# Nanobody design against a cupin

The target is a cupin from the Terrabacteria group: MAHDTSPADRLRSEGLRPTTWGNGPGDVYWAHDHEYDKVIVVERGSIRFGVGREGAPADLAAGDRLELPAGTRHDAVVGSDGVACLEAHLPAGHLAALRILAAGEW

Starting nanobody, numbered sequentially along the chain: QVQLVESGGGLVQAGGSLRLSCAVSGRTVSRFAMGWFRQAPGKEREFVAGISNSGGTIYVADSAKGRFTISRDNAKNSVYLQMDSLKPEDTALYYCAANDLGVPQHYDLEEEYDYWGQGTQVTVSS

Computed backbone of the complex, before any changes:
Amino acid sequence: MAHDTSPADRLRSEGLRPTTWGNGPGDVYWAHDHEYDKVIVVERGSIRFGVGREGAPADLAAGDRLELPAGTRHDAVVGSDGVACLEAHLPAGHLAALRILAAGEW
Amino acid sequence: QVQLVESGGGLVQAGGSLRLSCAVSGRTVSRFAMGWFRQAPGKEREFVAGISNSGGTIYVADSAKGRFTISRDNAKNSVYLQMDSLKPEDTALYYCAANDLGVPQHYDLEEEYDYWGQGTQVTVSS
């Protein structure tokens, strides 16, 4: 069942402060990590993350969510129609694990 | 060890054209999103145009839209700014800049760029 509440409002209801970013087809974010926990939700388009030391693929489309605990190596390639994402940060340790959640799972 | 070297500046009459080049060394240019900024005497440096590392995203400042085109040539490890229909107010020192994360969140913010060239002078006479 699809939610009536926007993804940004849903993140705010969790106590998060989402910001937006987006890029065009084929744009690349090189591998890096952060000292904070990170939540990413795709609003529009698609993006493929490579996650962890082995670069395990995480393909996200509209409504999908990625939870990245602090220190998790990740890279990304923007899909063929571009992407718009919401991103929120948490202090390290608030996310228990790396999780990839489809739109209906959160 | 990453270096950016601008060239192609000069004196040109209003209505004329110039093509600026930014040669990148120390790393393949395909790693970087690239931006062009300019600074006229007595003014703050301002954004002109930017292009993502893949070329999938291009931004051009309103003052340059329709007149300036940013492009990349990975085989020559370079980025270009084609400037057409030049006006005296385009007179400035033009800098190229590179973002090492791959793409910036905000192409027009100087703090998003990790490497900067020394600039090339463009002077447009009336």

All structures and binding effects described here are predicted by computer, not measured in experiments.

## 1. What does R31→G + N53→R + S54→R do to the starting design?

Predicted affinity falls sharply. In the starting design, the template for now, R31 rests on target W30, N53 hydrogen-bonds to target V28's backbone, and S54 bonds to target P25 and D27. The variant has no reliable pose. Arginines may be too long for these close contacts, but no single swap can be blamed.

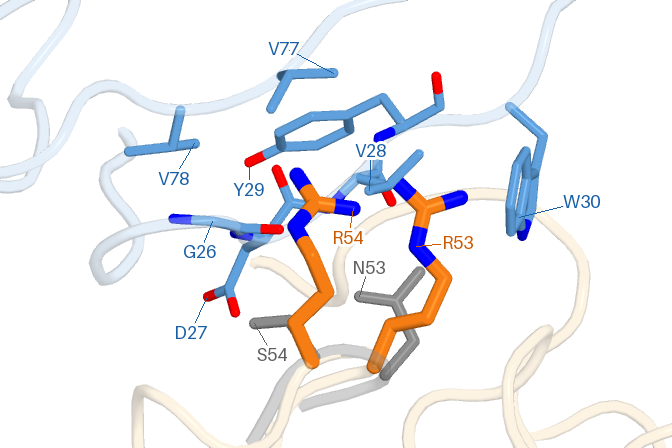
S54→R and N53→R overlaid on the earlier pose near target G26 to W30, with old side chains gray, new ones orange and target residues blue. Throughout, dashed lines are the polar contacts of just the one model drawn; only those that persist from model to model count as bonds in the text.

## 2. How does S52→G + G56→I + T57→S fare?

The nanobody is predicted to bind more tightly, and this variant becomes the template. Binder positions 52 and 56 give up hydrogen bonds to target D27, while S57 keeps threonine's bonds to target G24 and D27. I56 now lies against target P25, and binder Q105 against target W21. The added packing may outweigh the lost bonds, though the swaps share the credit.

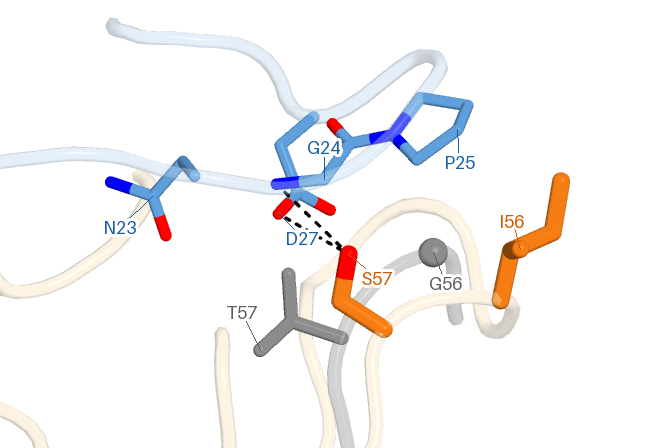
T57→S and G56→I beside target N23, G24, P25 and D27.

## 3. What follows from G52→T + I56→V + G102→L?

Predicted affinity drops steeply, and no dependable pose emerges. In the template, G52 grazes target D27, G102 grazes target V28 and W30, and I56 covers target P25. Branched side chains may not fit where the glycines sit.

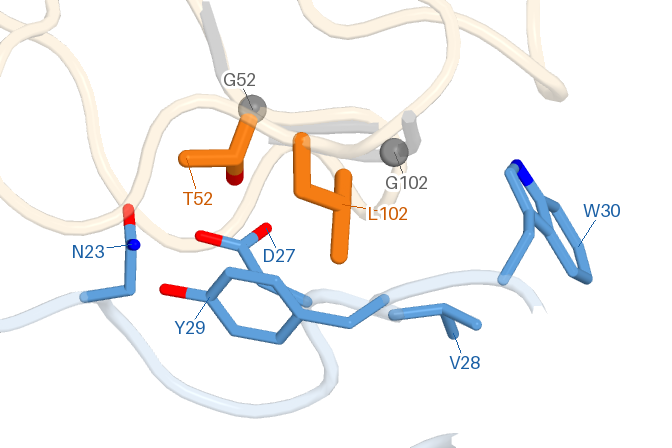
G102→L and G52→T overlaid on the earlier pose, near target D27 to W30.

## 4. What happens with N53→W?

This variant is predicted to bind much more weakly. Binder N53 nestles against target V28 and hydrogen-bonds to its backbone, whereas the tryptophan version cannot be placed with confidence. A bulky ring probably cannot fit where the compact amide meets this strand.

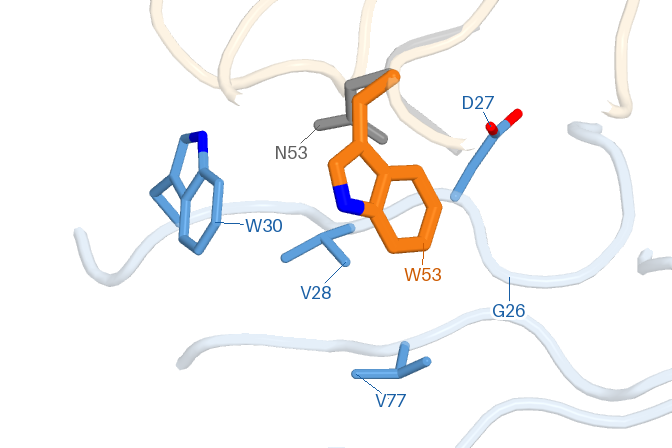
N53→W overlaid on the earlier pose, near target D27, V28 and W30.

## 5. Does L109→A matter?

Predicted affinity stays about level, and the template stands. Neither leucine nor alanine at this CDR3 position touches the target consistently, which probably explains the indifference.

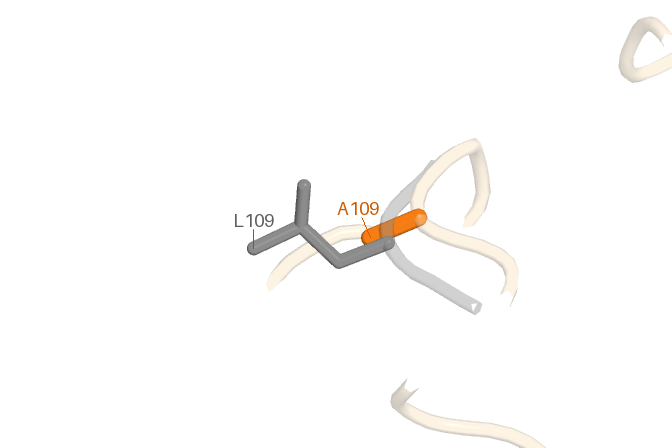
L109→A, with no target residue close enough to draw.

## 6. Where does G52→N + S54→R + I56→R lead?

It leads to a large fall in predicted affinity, with no trustworthy pose. The template's G52, S54 and I56 line the target's P25 to D27 stretch, where S54 supplies hydrogen bonds. Arginine might seem a natural partner for acidic D27, but this spot may favor short side chains over charge pairing. The swaps' separate effects are unknown.

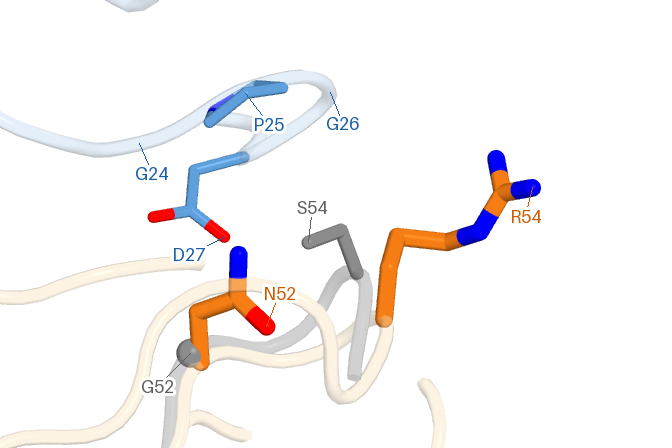
S54→R and G52→N overlaid on the earlier pose, beside target G24 to D27.

## 7. What is the effect of R31→Y?

The nanobody is predicted to bind about as tightly as before, so the template keeps R31. Tyrosine, like arginine, leans on target W30 and hydrogen-bonds to it through the binder's backbone, suggesting that the positive charge is dispensable. A bond from binder Y107 to target N23 also appears, without evident benefit.

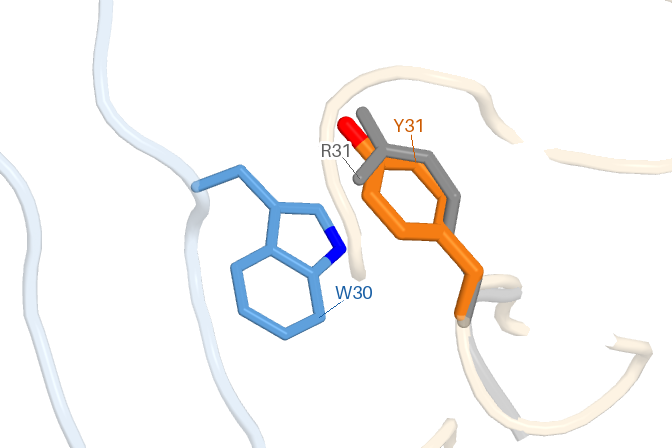
R31→Y beside target W30.

## 8. What comes of A33→G?

Predicted affinity rises sharply, and the variant takes over as template. Neither residue at this CDR1 position has lasting contact with the target, but binder Y107 now both hydrogen-bonds to and packs against target N23. Removing a methyl group may let the neighboring loops settle better, although the contacts alone do not establish why the gain is so large.

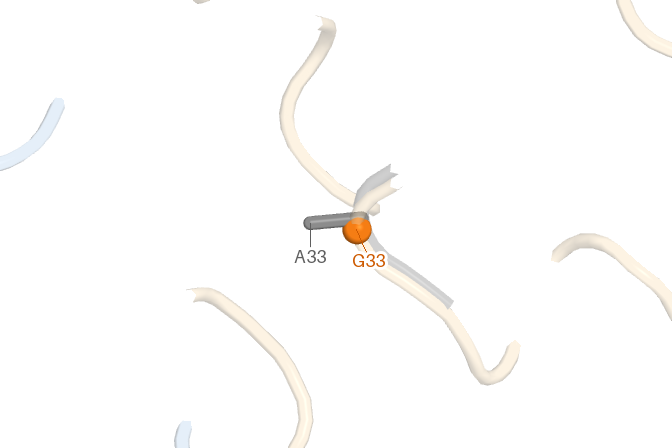
A33→G, with no target residue close enough to draw.

## 9. How does D100→S + L101→V + V103→G turn out?

The result is predicted to bind far more weakly. Binder position 100 still only skims target W30. V101 preserves leucine's backbone bond to target W30 and its contact with H32, and adds Y29. G103, however, loses valine's packing on target N23, D27 and Y29, making it the likeliest cause, though this step cannot isolate it.

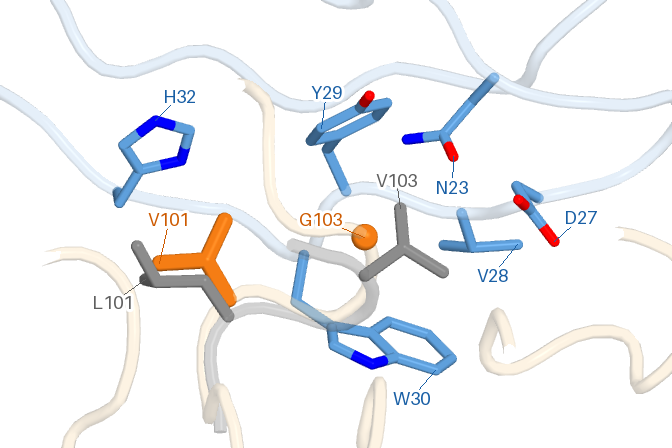
L101→V and V103→G near target N23, Y29, W30 and H32.

## 10. What does G102→E change?

Predicted affinity falls a long way. Binder G102 passes lightly over target V28 and W30, while the glutamate variant finds no convincing pose. There may be no room for a side chain, or the loop may need a backbone shape that glycine adopts most easily.

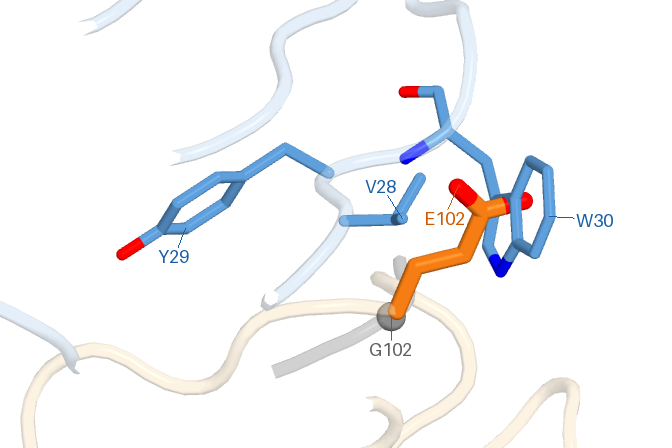
G102→E overlaid on the earlier pose, beside target V28, Y29 and W30.

## 11. And what about G102→Y?

With tyrosine, too, the nanobody is predicted to bind much more weakly, and its placement is uncertain. A ring might be expected to suit the aromatic target residues Y29 and W30 nearby. That acidic and aromatic replacements both fare poorly points to space or backbone shape as the constraint.

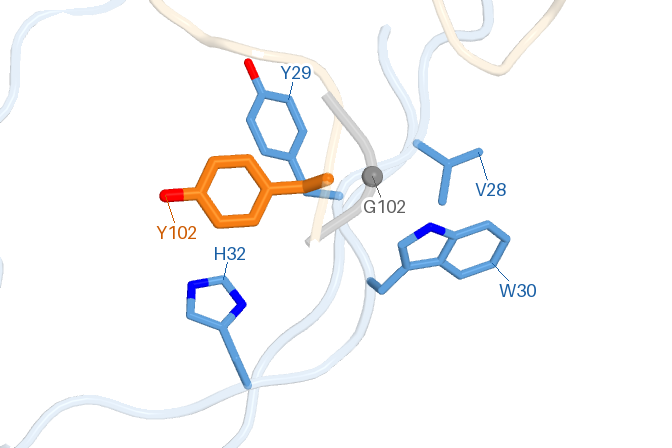
G102→Y beside target V28, Y29, W30 and H32.

## 12. What results from N53→K + S57→G + G102→R?

A steep decline in predicted affinity follows, again without a reliable pose. The swaps remove the amide that bonds to target V28, the hydroxyl beside target G24 and D27, and the glycine at binder position 102. Enlarging 53 or 102 alone has already proved costly, so little can be concluded about 57.

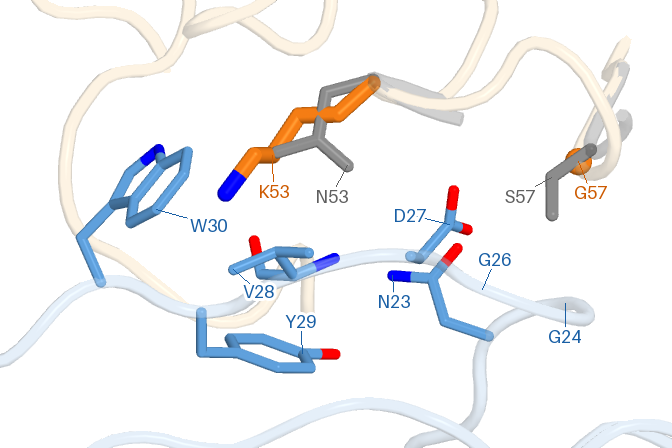
N53→K and S57→G overlaid on the earlier pose, near target G24, D27 and V28.

## 13. What does V103→G do on its own?

Predicted affinity falls heavily. Valine fills the space between target N23, D27 and Y29, whereas glycine only brushes that surface. Binder N53 and S57 also lose hydrogen bonds to target D27, and binder Y107 loses its bond to N23. Valine thus seems to brace the surrounding contacts, and its removal could suffice to explain step 9.

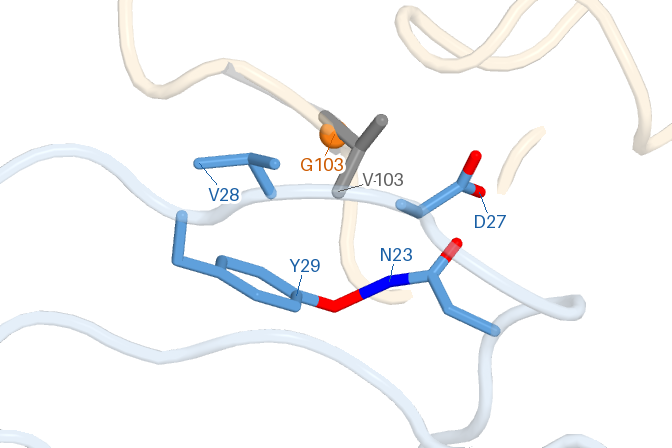
V103→G beside target N23, D27, V28 and Y29.

## 14. How does N53→S + S54→A + L101→R compare?

It is predicted to bind far more weakly than the template. S53 still bonds to target D27 and V28 but no longer packs on V28. A54 lacks the hydroxyl that bonded to target P25 and D27. R101 retains leucine's contacts with target W30 and H32, and binder V103 gains a backbone bond to V28. The CDR2 losses are a plausible cause, though arginine may contribute.

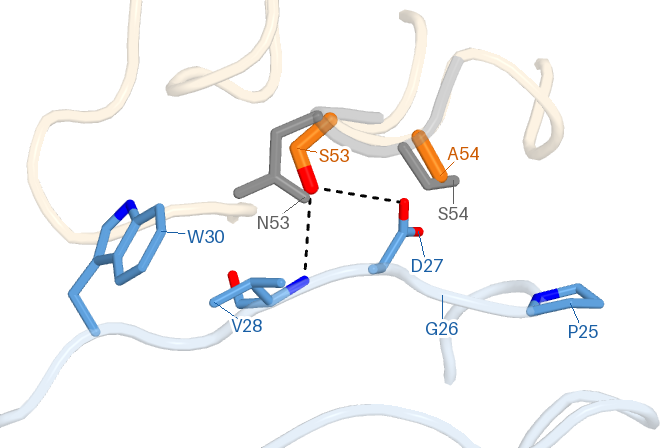
S54→A and N53→S beside target P25 to V28 and W30.

## 15. Does R31→L make a difference?

Predicted affinity is essentially unchanged, and the template stays. Leucine packs against target W30 and keeps the backbone hydrogen bond. Charged, aromatic and aliphatic residues all serve here, probably because each offers the tryptophan some nonpolar surface.

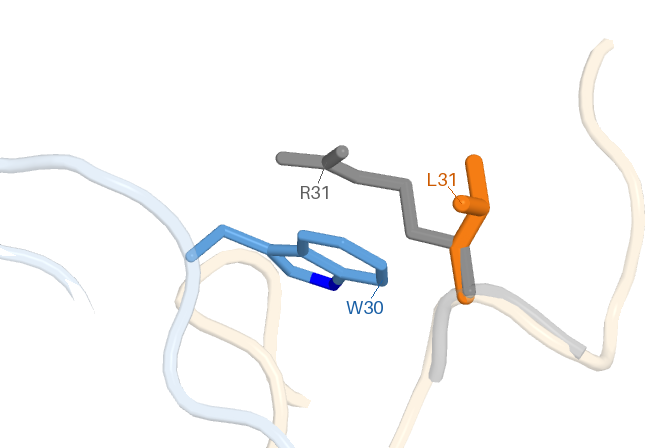
R31→L beside target W30.

## 16. What is the outcome of G33→F + I56→S + L109→A?

Predicted affinity drops markedly. S56 trades isoleucine's packing on target P25 for a bond to its backbone. Nearby, binder N53 and S57 lose bonds to target D27 and G24 respectively, while binder Y59 gains one to G24. F33 and A109 make no sustained target contact. Since L109→A was neutral earlier, crowding by F33 or lost packing at 56 is the likelier cause.

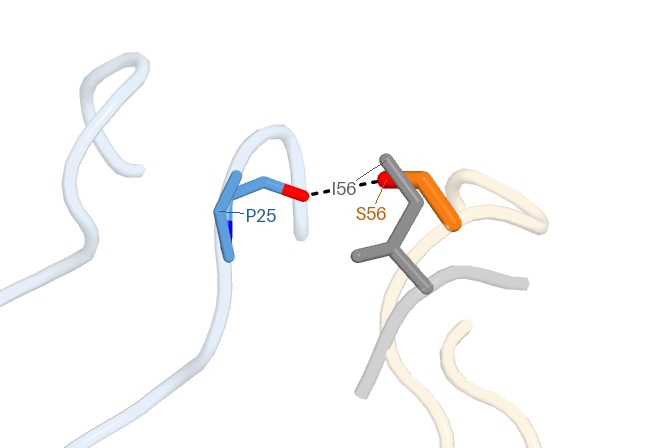
I56→S beside target P25.

## The final design

The best design is the template from step 8, carrying A33→G + S52→G + G56→I + T57→S. It is predicted to bind much more tightly than the starting nanobody, and its modelled interface is confident.

Final sequence: QVQLVESGGGLVQAGGSLRLSCAVSGRTVSRFGMGWFRQAPGKEREFVAGIGNSGISIYVADSAKGRFTISRDNAKNSVYLQMDSLKPEDTALYYCAANDLGVPQHYDLEEEYDYWGQGTQVTVSS

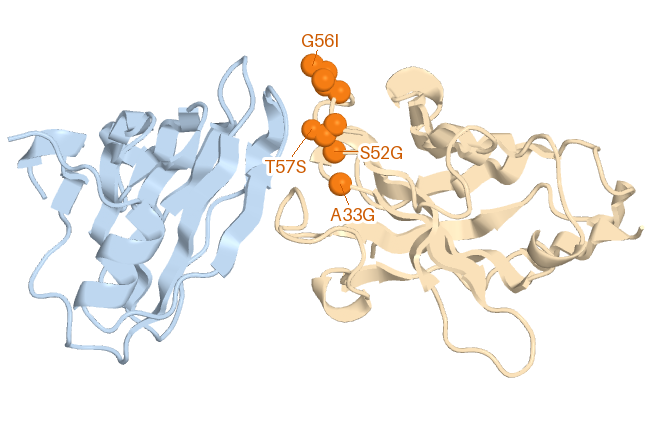
The final complex, with the target pale blue, the binder pale orange and side chains that differ from the start as orange spheres.

## What this target wants from a binder

The predictions favor a close fit along the target's strands and loop from W21 to H32. In CDR2, compact polar side chains suit the target's D27 and exposed backbone: binder N53 bonds to V28, S54 to P25 and D27, and S57 to G24 and D27. Nonpolar I56 covers target P25. The favored combination has glycine at binder position 52, although that swap is never tested alone.

In CDR3, binder V103 supplies key nonpolar packing against target N23, D27 and Y29, and L101 pairs its backbone with target W30 while touching H32. Binder Y59 in CDR2 joins P104's backbone and Y107 in hydrogen-bonding to target N23, and binder Q105 reaches target W21 and E87.

The predictions also favor glycine at binder positions 33 and 102, despite little or no direct contact. Position 31 accepts arginine, tyrosine or leucine against target W30, and 109 tolerates alanine. They argue against bulk at 53, replacing G102 and stripping the side chain from V103. Long basic residues in CDR2 also look unpromising despite the target's acidic D27, though they appear only in combined swaps.